Stepwise mutation of a minibinder against kelch-like protein 3

The target was kelch-like protein 3 from Adelges cooleyi, possibly a single domain of it.

Target sequence: MEDETAESYVLDRFDPIMNEMRKKKVLLDFALVNENGDEVWGHMPLMALMSDVILDTAMFKSENRLLLKNINAESLEHVVNYMYTAEVDLTRDNFYMILSAATHLELEHLQSLCWDFLANNSNRNEEDIIRCDIILTAWSIVEV

Starting binder sequence: MSEVEKEMMAPQREVNPELLEVIRKRKKSTSFEEVRRYVLETLYDIVMEYERRRALEEAEEELR

This is the structural model for those sequences.
């Protein structure tokens, strides 16, 4: 029985050199940023492939930065690293901020990983579920 | 500000809007996996050319 998702299957096809080049800061041309001025840069074609929101920002707004409100620097790095690796190190302290970012960026598989984490690690803890709902609602209001 | 920081903050002139439009059109007309392969191959070629140029520049500097 296959227990891997379609994105896990595709992980074997990502060239790890691309993420190494991101970490070496080679030819970076697009960033996710927050209100505090933290920036995580990457390669626009890959980021735009992974997120239609990034694609639209780059194409129609002619911008090389996308502001994600209420997302800390660590979560920005996790999300960009996910775009290159299809992997993310979720913890009880970071998963709903990452879920919020994934929702804003329309990263459906990353959203699913966050929901699976909640189901597997908090036994659907009511506080965690309420917290996720509050974050998602806040993003929905701000995006208008 | 260091030269690396300046390069990070400068507009990226080599990212081509035509490439983004190709990505957008192909995402609508073919599978995600096919478009991702195209993007990764394109980026790989660009990065390897950049690394080749850097290696040549470093070799020339050492010969001076």
């Amino acid at each position: 029985m296959e227990d891997e998702t379609a994105e896990s299957y595709v992980l074997d096809r990502f060239d790890p050199i691309m993420n190494e080049m991101r970490k070496k800061k080679v030819l970076l041309d697009f960033a996710l940023v927050n209100e505090n001025g933290d920036e995580v840069w990457g390669h626009m074609p890959l980021m735009a492939l992974m997120s239609d929101v990034i694609l639209d920002t780059a194409m129609f707004k002619s911008e090389n930065r996308l502001l994600l409100k209420n997302i800390n620097a660590e979560s920005l790095e996790h999300v960009v690293n996910y775009m290159y690796t299809a992997e993310v190190d979720l913890t009880r302290d970071n998963f709903y901020m990452i879920l919020s970012a994934a929702t804003h960026l329309e990263l459906e598989h990353l959203q699913s990983l966050c929901w699976d984490f909640l189901a597997n690690n908090s036994n659907r803890n009511e506080e965690d579920i309420i917290r996720c709902d509050i974050i998602l609602t806040a993003w929905s209001i701000v995006e208008v | 500000m260091s030269e690396v920081e300046k390069e990070m903050m400068a507009p990226q002139r080599e990212v081509n809007p035509e490439l983004l439009e190709v990505i957008r059109k192909r995402k609508k007309s073919t599978s995600f996996e096919e478009v991702r392969r195209y993007v990764l191959e394109t980026l790989y070629d660009i990065v390897m050319e950049y690394e080749r140029r850097r290696a040549l520049e470093e070799a020339e500097e050492e010969l001076r």

All structures and outcomes here were computed predictions, not measurements.

The first step, p.Met9Arg + p.Arg13Lys, was a large predicted gain for binding over the starting design. Neither position, both in the binder's first helix, held a steady contact before or after. The pose shifted, however, and binder Gln12 and Asn16 gained hydrogen bonds to target Asp29, while a few contacts elsewhere lapsed. Any benefit was presumably indirect. This design became the reference.

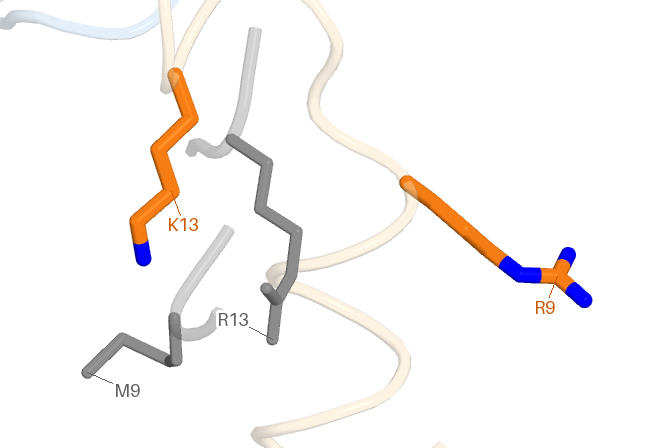
p.Met9Arg + p.Arg13Lys, with the old binder laid onto the new pose, old side chains gray and new ones orange; target residues, blue in close-ups, were too distant to draw. Here and below, any dashes link polar atoms that lie close in one sampled model; the text counts only contacts that most of the models share.

Next modeled was p.Ser29Leu + p.Leu43Val, which appeared to impair binding severely. No reliable pose emerged. Binder Ser29 had made no steady contact, whereas Leu43, in the second helix, had rested on target Pro45 and Leu46. A shorter valine may have underfilled that hydrophobic site. The reference stayed.

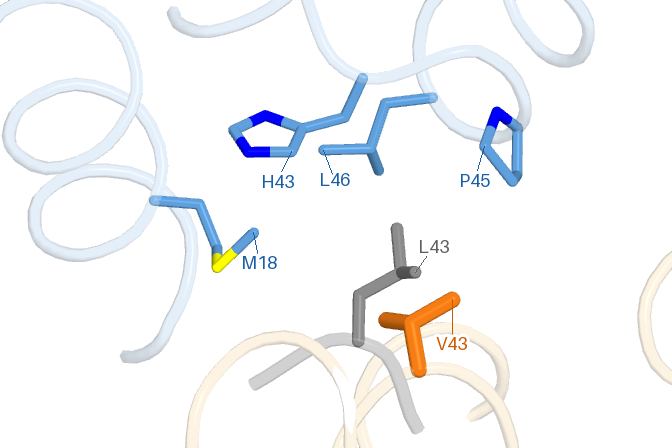
p.Leu43Val laid onto the earlier pose, with target Met18, His43, Pro45 and Leu46.

Relative to the reference, p.Asn16Arg + p.Ile23Phe + p.Glu51Pro seemed to disfavor complex formation strongly in the model, leaving the pose uncertain. Binder Asn16 had hydrogen-bonded to target Asp29, Ile23 had fitted against target Pro45, Leu49 and Leu55, and Glu51 had lain along target Met21 and Val26. A lost hydrogen bond, a crowding ring or a helix-breaking proline could each have been responsible. None was kept.

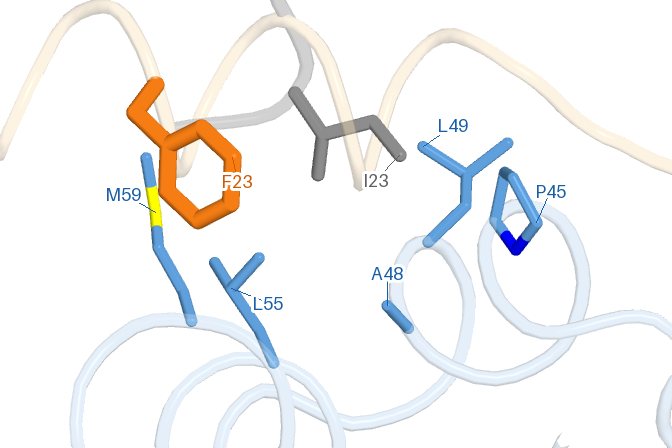
p.Ile23Phe laid onto the earlier pose, with target Pro45, Ala48, Leu49, Leu55 and Met59.

With p.Ser29Thr + p.Val47Ser present, the binder's predicted hold on the target stayed about the same. Binder position 29 remained out of steady contact. In the second helix, Val47 had touched target Met18, Met21, Val26 and Leu27, and serine retained only Met21. New contacts, including a salt bridge from binder Glu51 to target Lys24, may have compensated. The reference was unchanged.

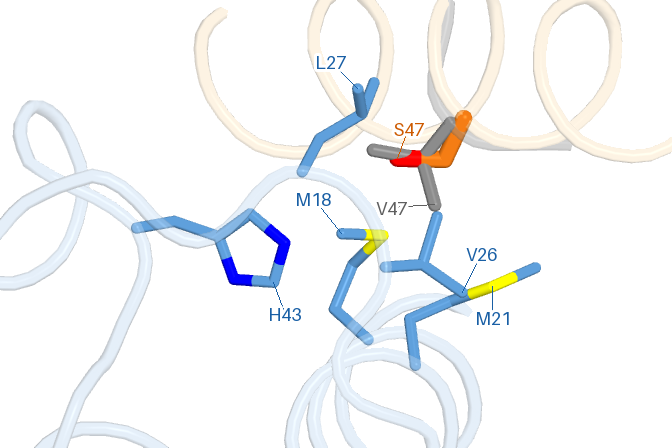
p.Val47Ser with target Met18, Met21, Val26, Leu27 and His43.

The computed outcome of p.Leu43Gly + p.Glu51Lys against the reference was strongly negative for binding, with no dependable pose. Glycine removed the binder side chain that had covered target Pro45 and Leu46, and it also tends to destabilize helices. Lysine reversed the charge beside target Met21 and Val26. Either could have mattered, and both were discarded.

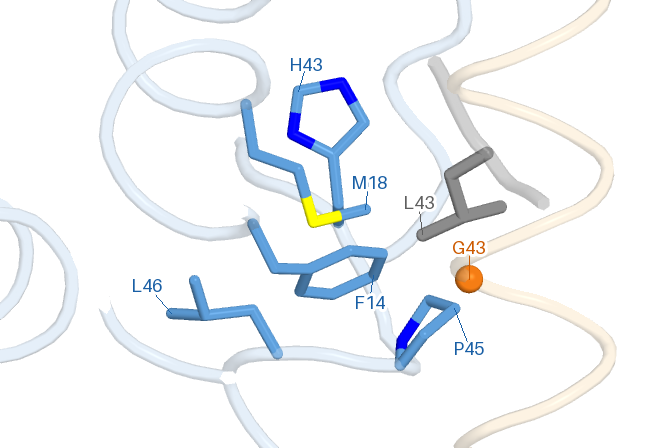
p.Leu43Gly with target Phe14, Met18, His43, Pro45 and Leu46.

The bottom line on p.Gln12Glu + p.Glu21Arg was much poorer predicted binding. Binder Gln12, in the first helix, had hydrogen-bonded to target Asp29 and the backbone of target Leu27. Glutamate lacked the amide donor and put a negative charge near Asp29, suggesting repulsion. Binder Glu21 had leaned on target Met59, which arginine only grazed. The pair was dropped.

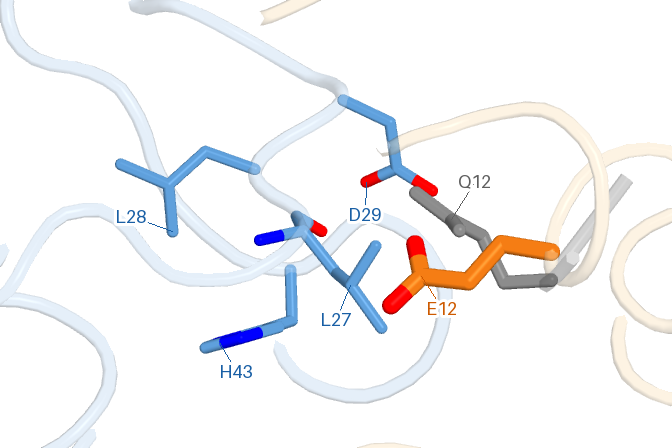
p.Gln12Glu with target Leu27, Leu28, Asp29 and His43.

The pair p.Glu21His + p.Lys28Leu was a predicted loss for binding. Histidine gave up most of binder Glu21's contact with target Met59, and binder position 28 had no steady partner either way. Farther off, binder Arg36 lost its hydrogen bonds to the backbone of target Met83 and Tyr84, which may have contributed. The reference stood.

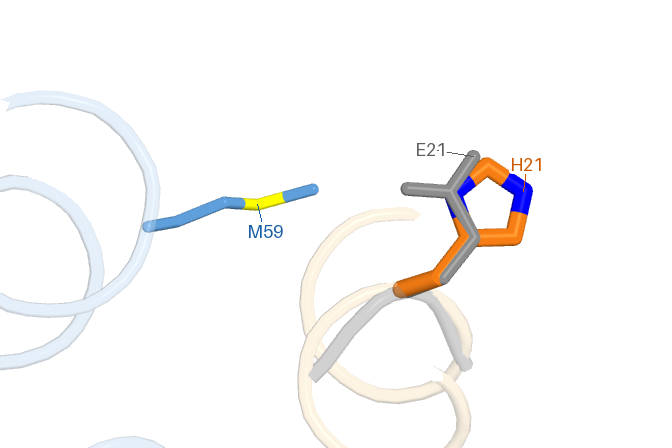
p.Glu21His with target Met59.

The next model carried p.Leu19Met + p.Glu21Met, which appeared to impair binding greatly. The binder could not be placed with confidence. In its first helix, Leu19 had sat against target Pro45 and Glu21 against target Met59. Methionine could plausibly suit both nonpolar partners, so the old contacts did not explain the result. Neither mutation was retained.

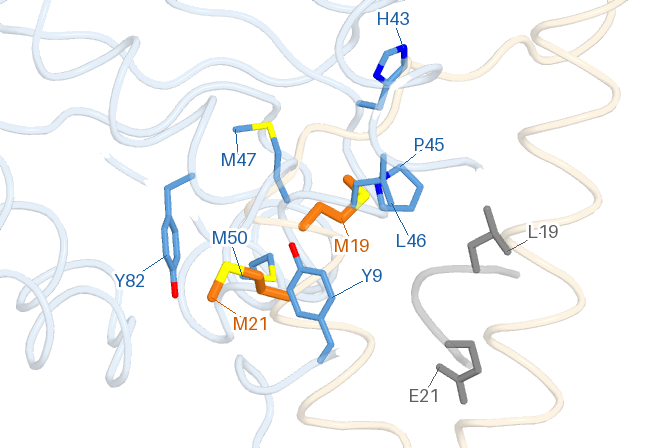
p.Leu19Met + p.Glu21Met laid onto the earlier pose, with target residues including His43, Pro45, Leu46 and Met50.

Compared with the reference, p.Glu41Phe + p.Val47Ile was predicted to disfavor complex formation. Binder Phe41, in the second helix, met target Phe14 just as glutamate had. Ile47 kept target Met18 and Met21 but exchanged Val26 and Leu27 for His43, and binder Arg36 again lost its bonds to the target backbone. The added bulk may have disturbed the seating of this helix. The variant was set aside.

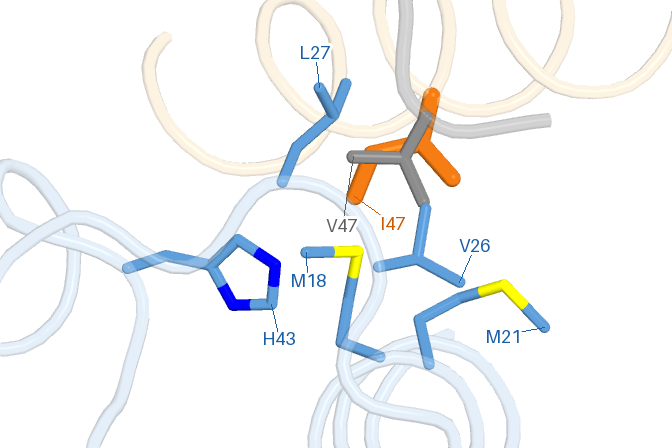
p.Val47Ile with target Met18, Met21, Val26, Leu27 and His43.

Once p.Leu20Val + p.Arg24Gln + p.Leu43Met was present, the predicted hold loosened sharply and no trustworthy pose remained. Binder Leu20 had nestled among target Met44, Leu55, Ala58 and Met59, and Arg24 had stretched across target Met59 and Phe60. Shortening both may have uncovered this hydrophobic patch, though methionine at binder position 43, over target Pro45 and Leu46, could also have contributed. The reference stayed.

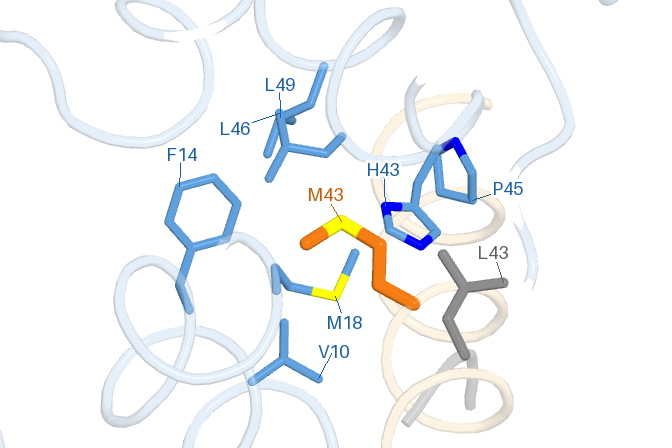
p.Leu43Met with target residues including Phe14, Met18, His43, Pro45 and Leu46.

Computed against the reference, p.Thr30Arg + p.Val39Trp + p.Tyr44Met came out strongly negative for binding, without a credible pose. Binder Thr30, in the loop between the helices, had no steady partner. Val39 had fitted against target Pro45 and Leu46, where tryptophan was perhaps too large, and methionine removed the ring Tyr44 had laid on target Phe14 and Ile17. All were dropped.

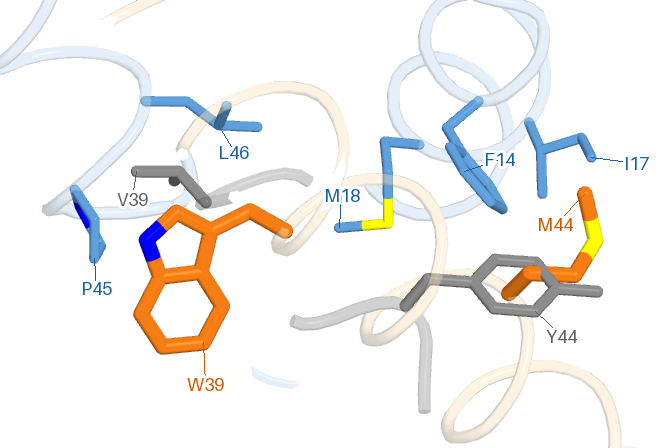
p.Val39Trp + p.Tyr44Met laid onto the earlier pose, with target Phe14, Ile17, Met18, Pro45 and Leu46.

For p.Leu43Phe + p.Val47Ser, the bottom line was essentially unaffected predicted binding. Binder Phe43 kept target Pro45 and traded Leu46 for Met18 and His43, while Ser47 only skimmed the target. The pose shifted, and binder Gln12 and Asn16 lost their bonds to target Asp29. The site evidently could accept an aromatic ring, at least alongside the small serine. The reference was kept.

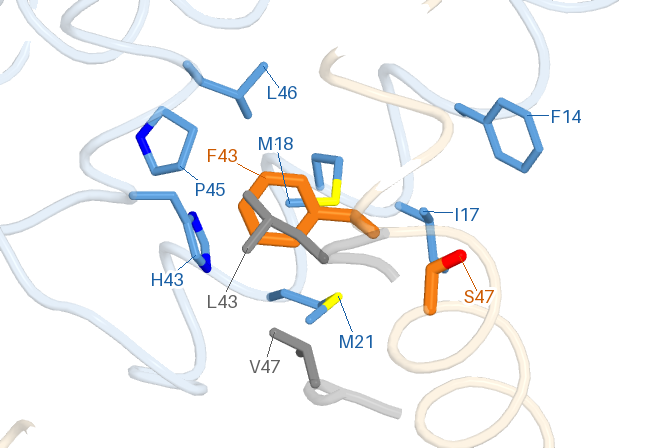
p.Leu43Phe + p.Val47Ser with target residues including Met18, Met21, His43, Pro45 and Leu46.

The combination p.Leu40Glu + p.Glu51Ile was a large predicted loss for binding, and the pose became unreliable. Binder Leu40, in the second helix, had lain against target Asp12, Phe14, Met18 and Leu46. A carboxylate in this largely nonpolar site, next to an aspartate, seemed a likelier cause than isoleucine beside target Met21 and Val26. Neither was carried forward.

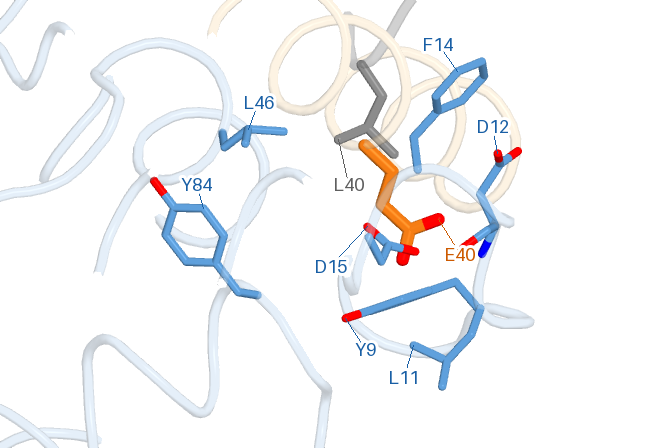
p.Leu40Glu laid onto the earlier pose, with target residues including Asp12, Phe14, Asp15 and Leu46.

Modeled next was p.Pro17Ala + p.Val35Leu, which appeared to enhance binding greatly. Binder position 17 had no steady contact in either form, and Leu35 met target Leu49 as valine had. The contacts, which changed only modestly elsewhere, did not account for the gain. Alanine and leucine favor helices more than proline and valine do, so the first and second helices may both have been steadied. This design became the reference.

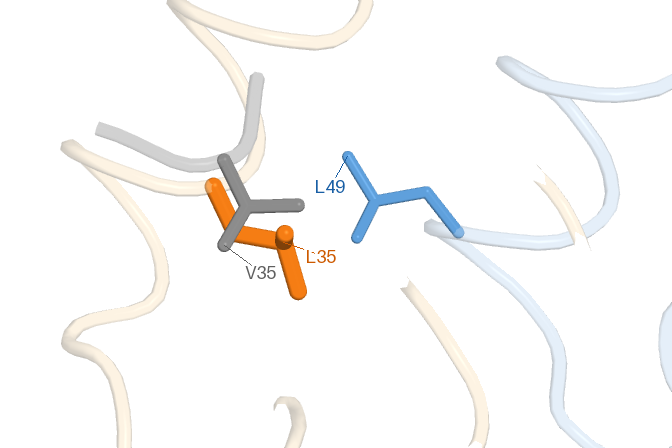
p.Val35Leu with target Leu49.

Relative to the new reference, p.Met8Thr + p.Tyr50Arg seemed to disfavor complex formation in the model. Binder Met8, early in the first helix, had brushed target Leu27, and threonine made no steady contact. Arg50, in the second helix, still reached target Val26 and Leu27, but a charged chain may have suited those nonpolar loop residues less well than tyrosine's ring. The pair was discarded.

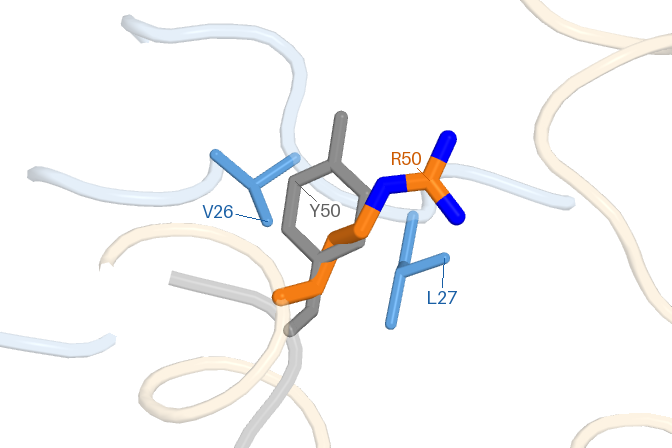
p.Tyr50Arg with target Val26 and Leu27.

With p.Leu19His + p.Leu20Met + p.Glu21Arg in place, the predicted hold loosened greatly. Binder His19 remained on target Pro45, and Met20 kept target Met44, Leu55 and Met59 while swapping Ala58 for Pro45 and Ala48. Arg21 lost glutamate's contact with target Met59. With so much contact preserved, the size of the loss was hard to explain, although every variant replacing Glu21 had fared worse. The reference stood.

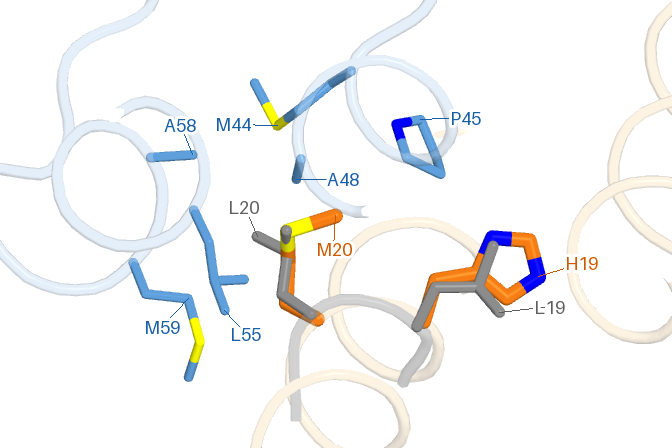
p.Leu20Met + p.Leu19His with target Met44, Pro45, Ala48, Leu55, Ala58 and Met59.

The computed comparison of p.Lys27Leu + p.Val47Arg with the reference was strongly negative for binding. Binder Lys27, late in the first helix, had formed a salt bridge with target Asp52 and a hydrogen bond to the backbone of target Leu49, and leucine could supply neither. Arg47 only grazed target Ile17, Met18 and Met21, a nonpolar surface probably ill suited to its charge. The pose shifted, and the variant was dropped.

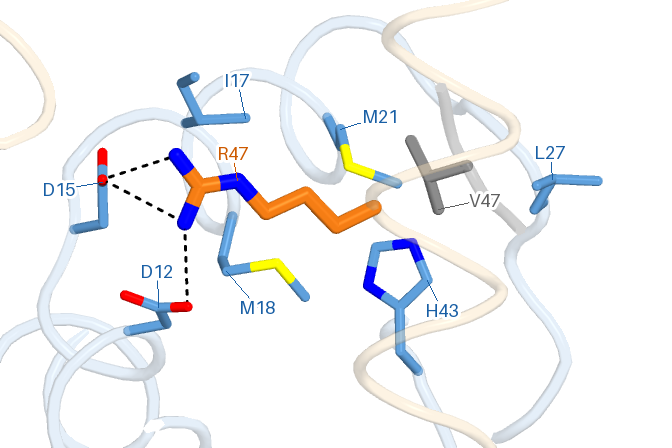
p.Val47Arg with target residues including Ile17, Met18, Met21 and Leu27.

The bottom line on p.Lys27Arg + p.Glu62Gly was little change in predicted binding. Binder Arg27 preserved the salt bridge to target Asp52 but not the backbone bond to Leu49, suggesting that the positive charge mattered more. Position 62, near the binder's C terminus, had no steady contact either way. The reference was unchanged.

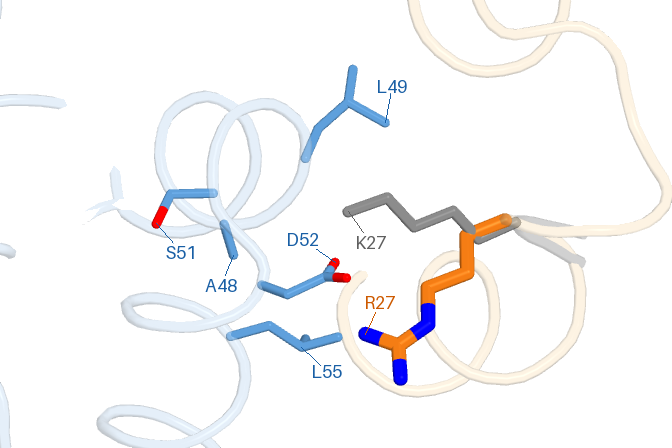
p.Lys27Arg with target Ala48, Leu49, Ser51, Asp52 and Leu55.

The set p.Pro11Lys + p.Val47Ser + p.Glu51Ile was a predicted gain for binding. Binder Lys11 made no steady contact but removed another proline from the first helix, and nearby Arg9 now touched target Leu27 and hydrogen-bonded to the backbone of Leu28. Ser47 kept only target Met21, while Ile51 added target Val26 to its Met21 contact, perhaps covering surface that serine had vacated. No single mutation could be credited, and all were carried forward.

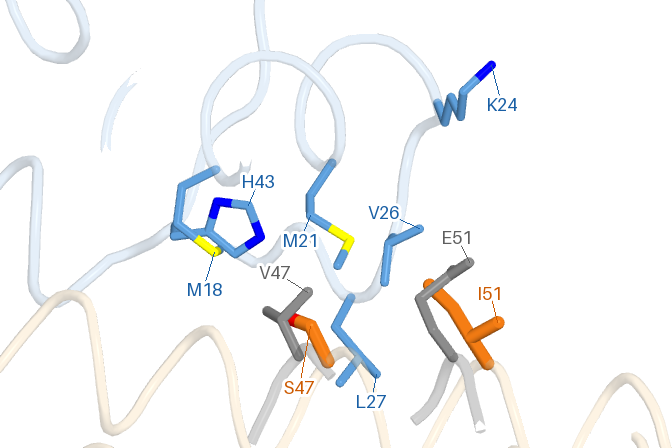
p.Val47Ser + p.Glu51Ile with target Met18, Met21, Lys24, Val26, Leu27 and His43.

That design was the best overall, with a confidently modeled interface and far better predicted binding than the start. It carried p.Met9Arg + p.Pro11Lys + p.Arg13Lys + p.Pro17Ala + p.Val35Leu + p.Val47Ser + p.Glu51Ile.

Final binder sequence: MSEVEKEMRAKQKEVNAELLEVIRKRKKSTSFEELRRYVLETLYDISMEYIRRRALEEAEEELR

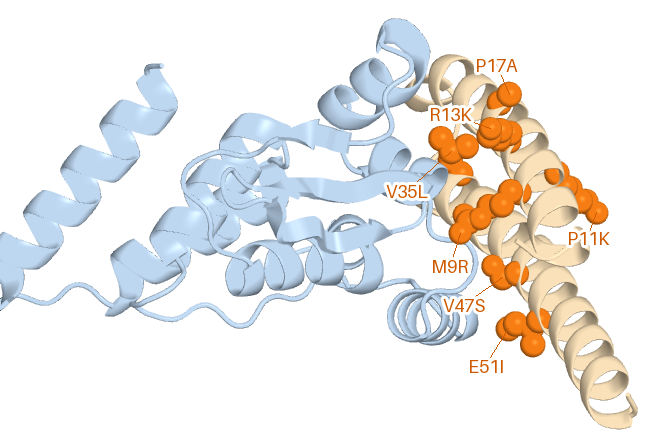
The whole final complex, with the target pale blue, the binder pale orange and side chains that differ from the start as orange spheres.

The predictions favored two helices presenting a broad nonpolar face, though grouped mutations left each position's role an inference. On the binder's first helix, Leu19, Leu20, Ile23 and the long chain of Arg24 covered target Pro45, Leu49, Leu55, Met59 and Phe60. On the second, Phe32, Leu35 and Val39 met target Leu49, Met50 and Pro45, while Leu40, Leu43 and Tyr44 covered the surface around target Phe14 and Met18. Binder Tyr50 and Ile51 lay over target Met21, Val26 and Leu27. Binder position 43 accepted leucine or, alongside Ser47, phenylalanine, and position 47 did best with a small side chain, valine or serine.

Among polar contacts, the models favored amides at binder positions 12 and 16 facing target Asp29, and lysine or arginine at 27 facing target Asp52. They also retained binder Arg36 against target Asp15 and the backbone of Met83 and Tyr84, and binder Arg37 against target Asp12. Both steps that removed a proline from the first helix improved predicted binding. The predictions argued against an acid at binder position 12 or 40, arginine at 47 or 50, losing the charge at 27, replacing Leu19, Leu20 or Glu21, shrinking Leu43, and placing bulky rings at 23 or 39.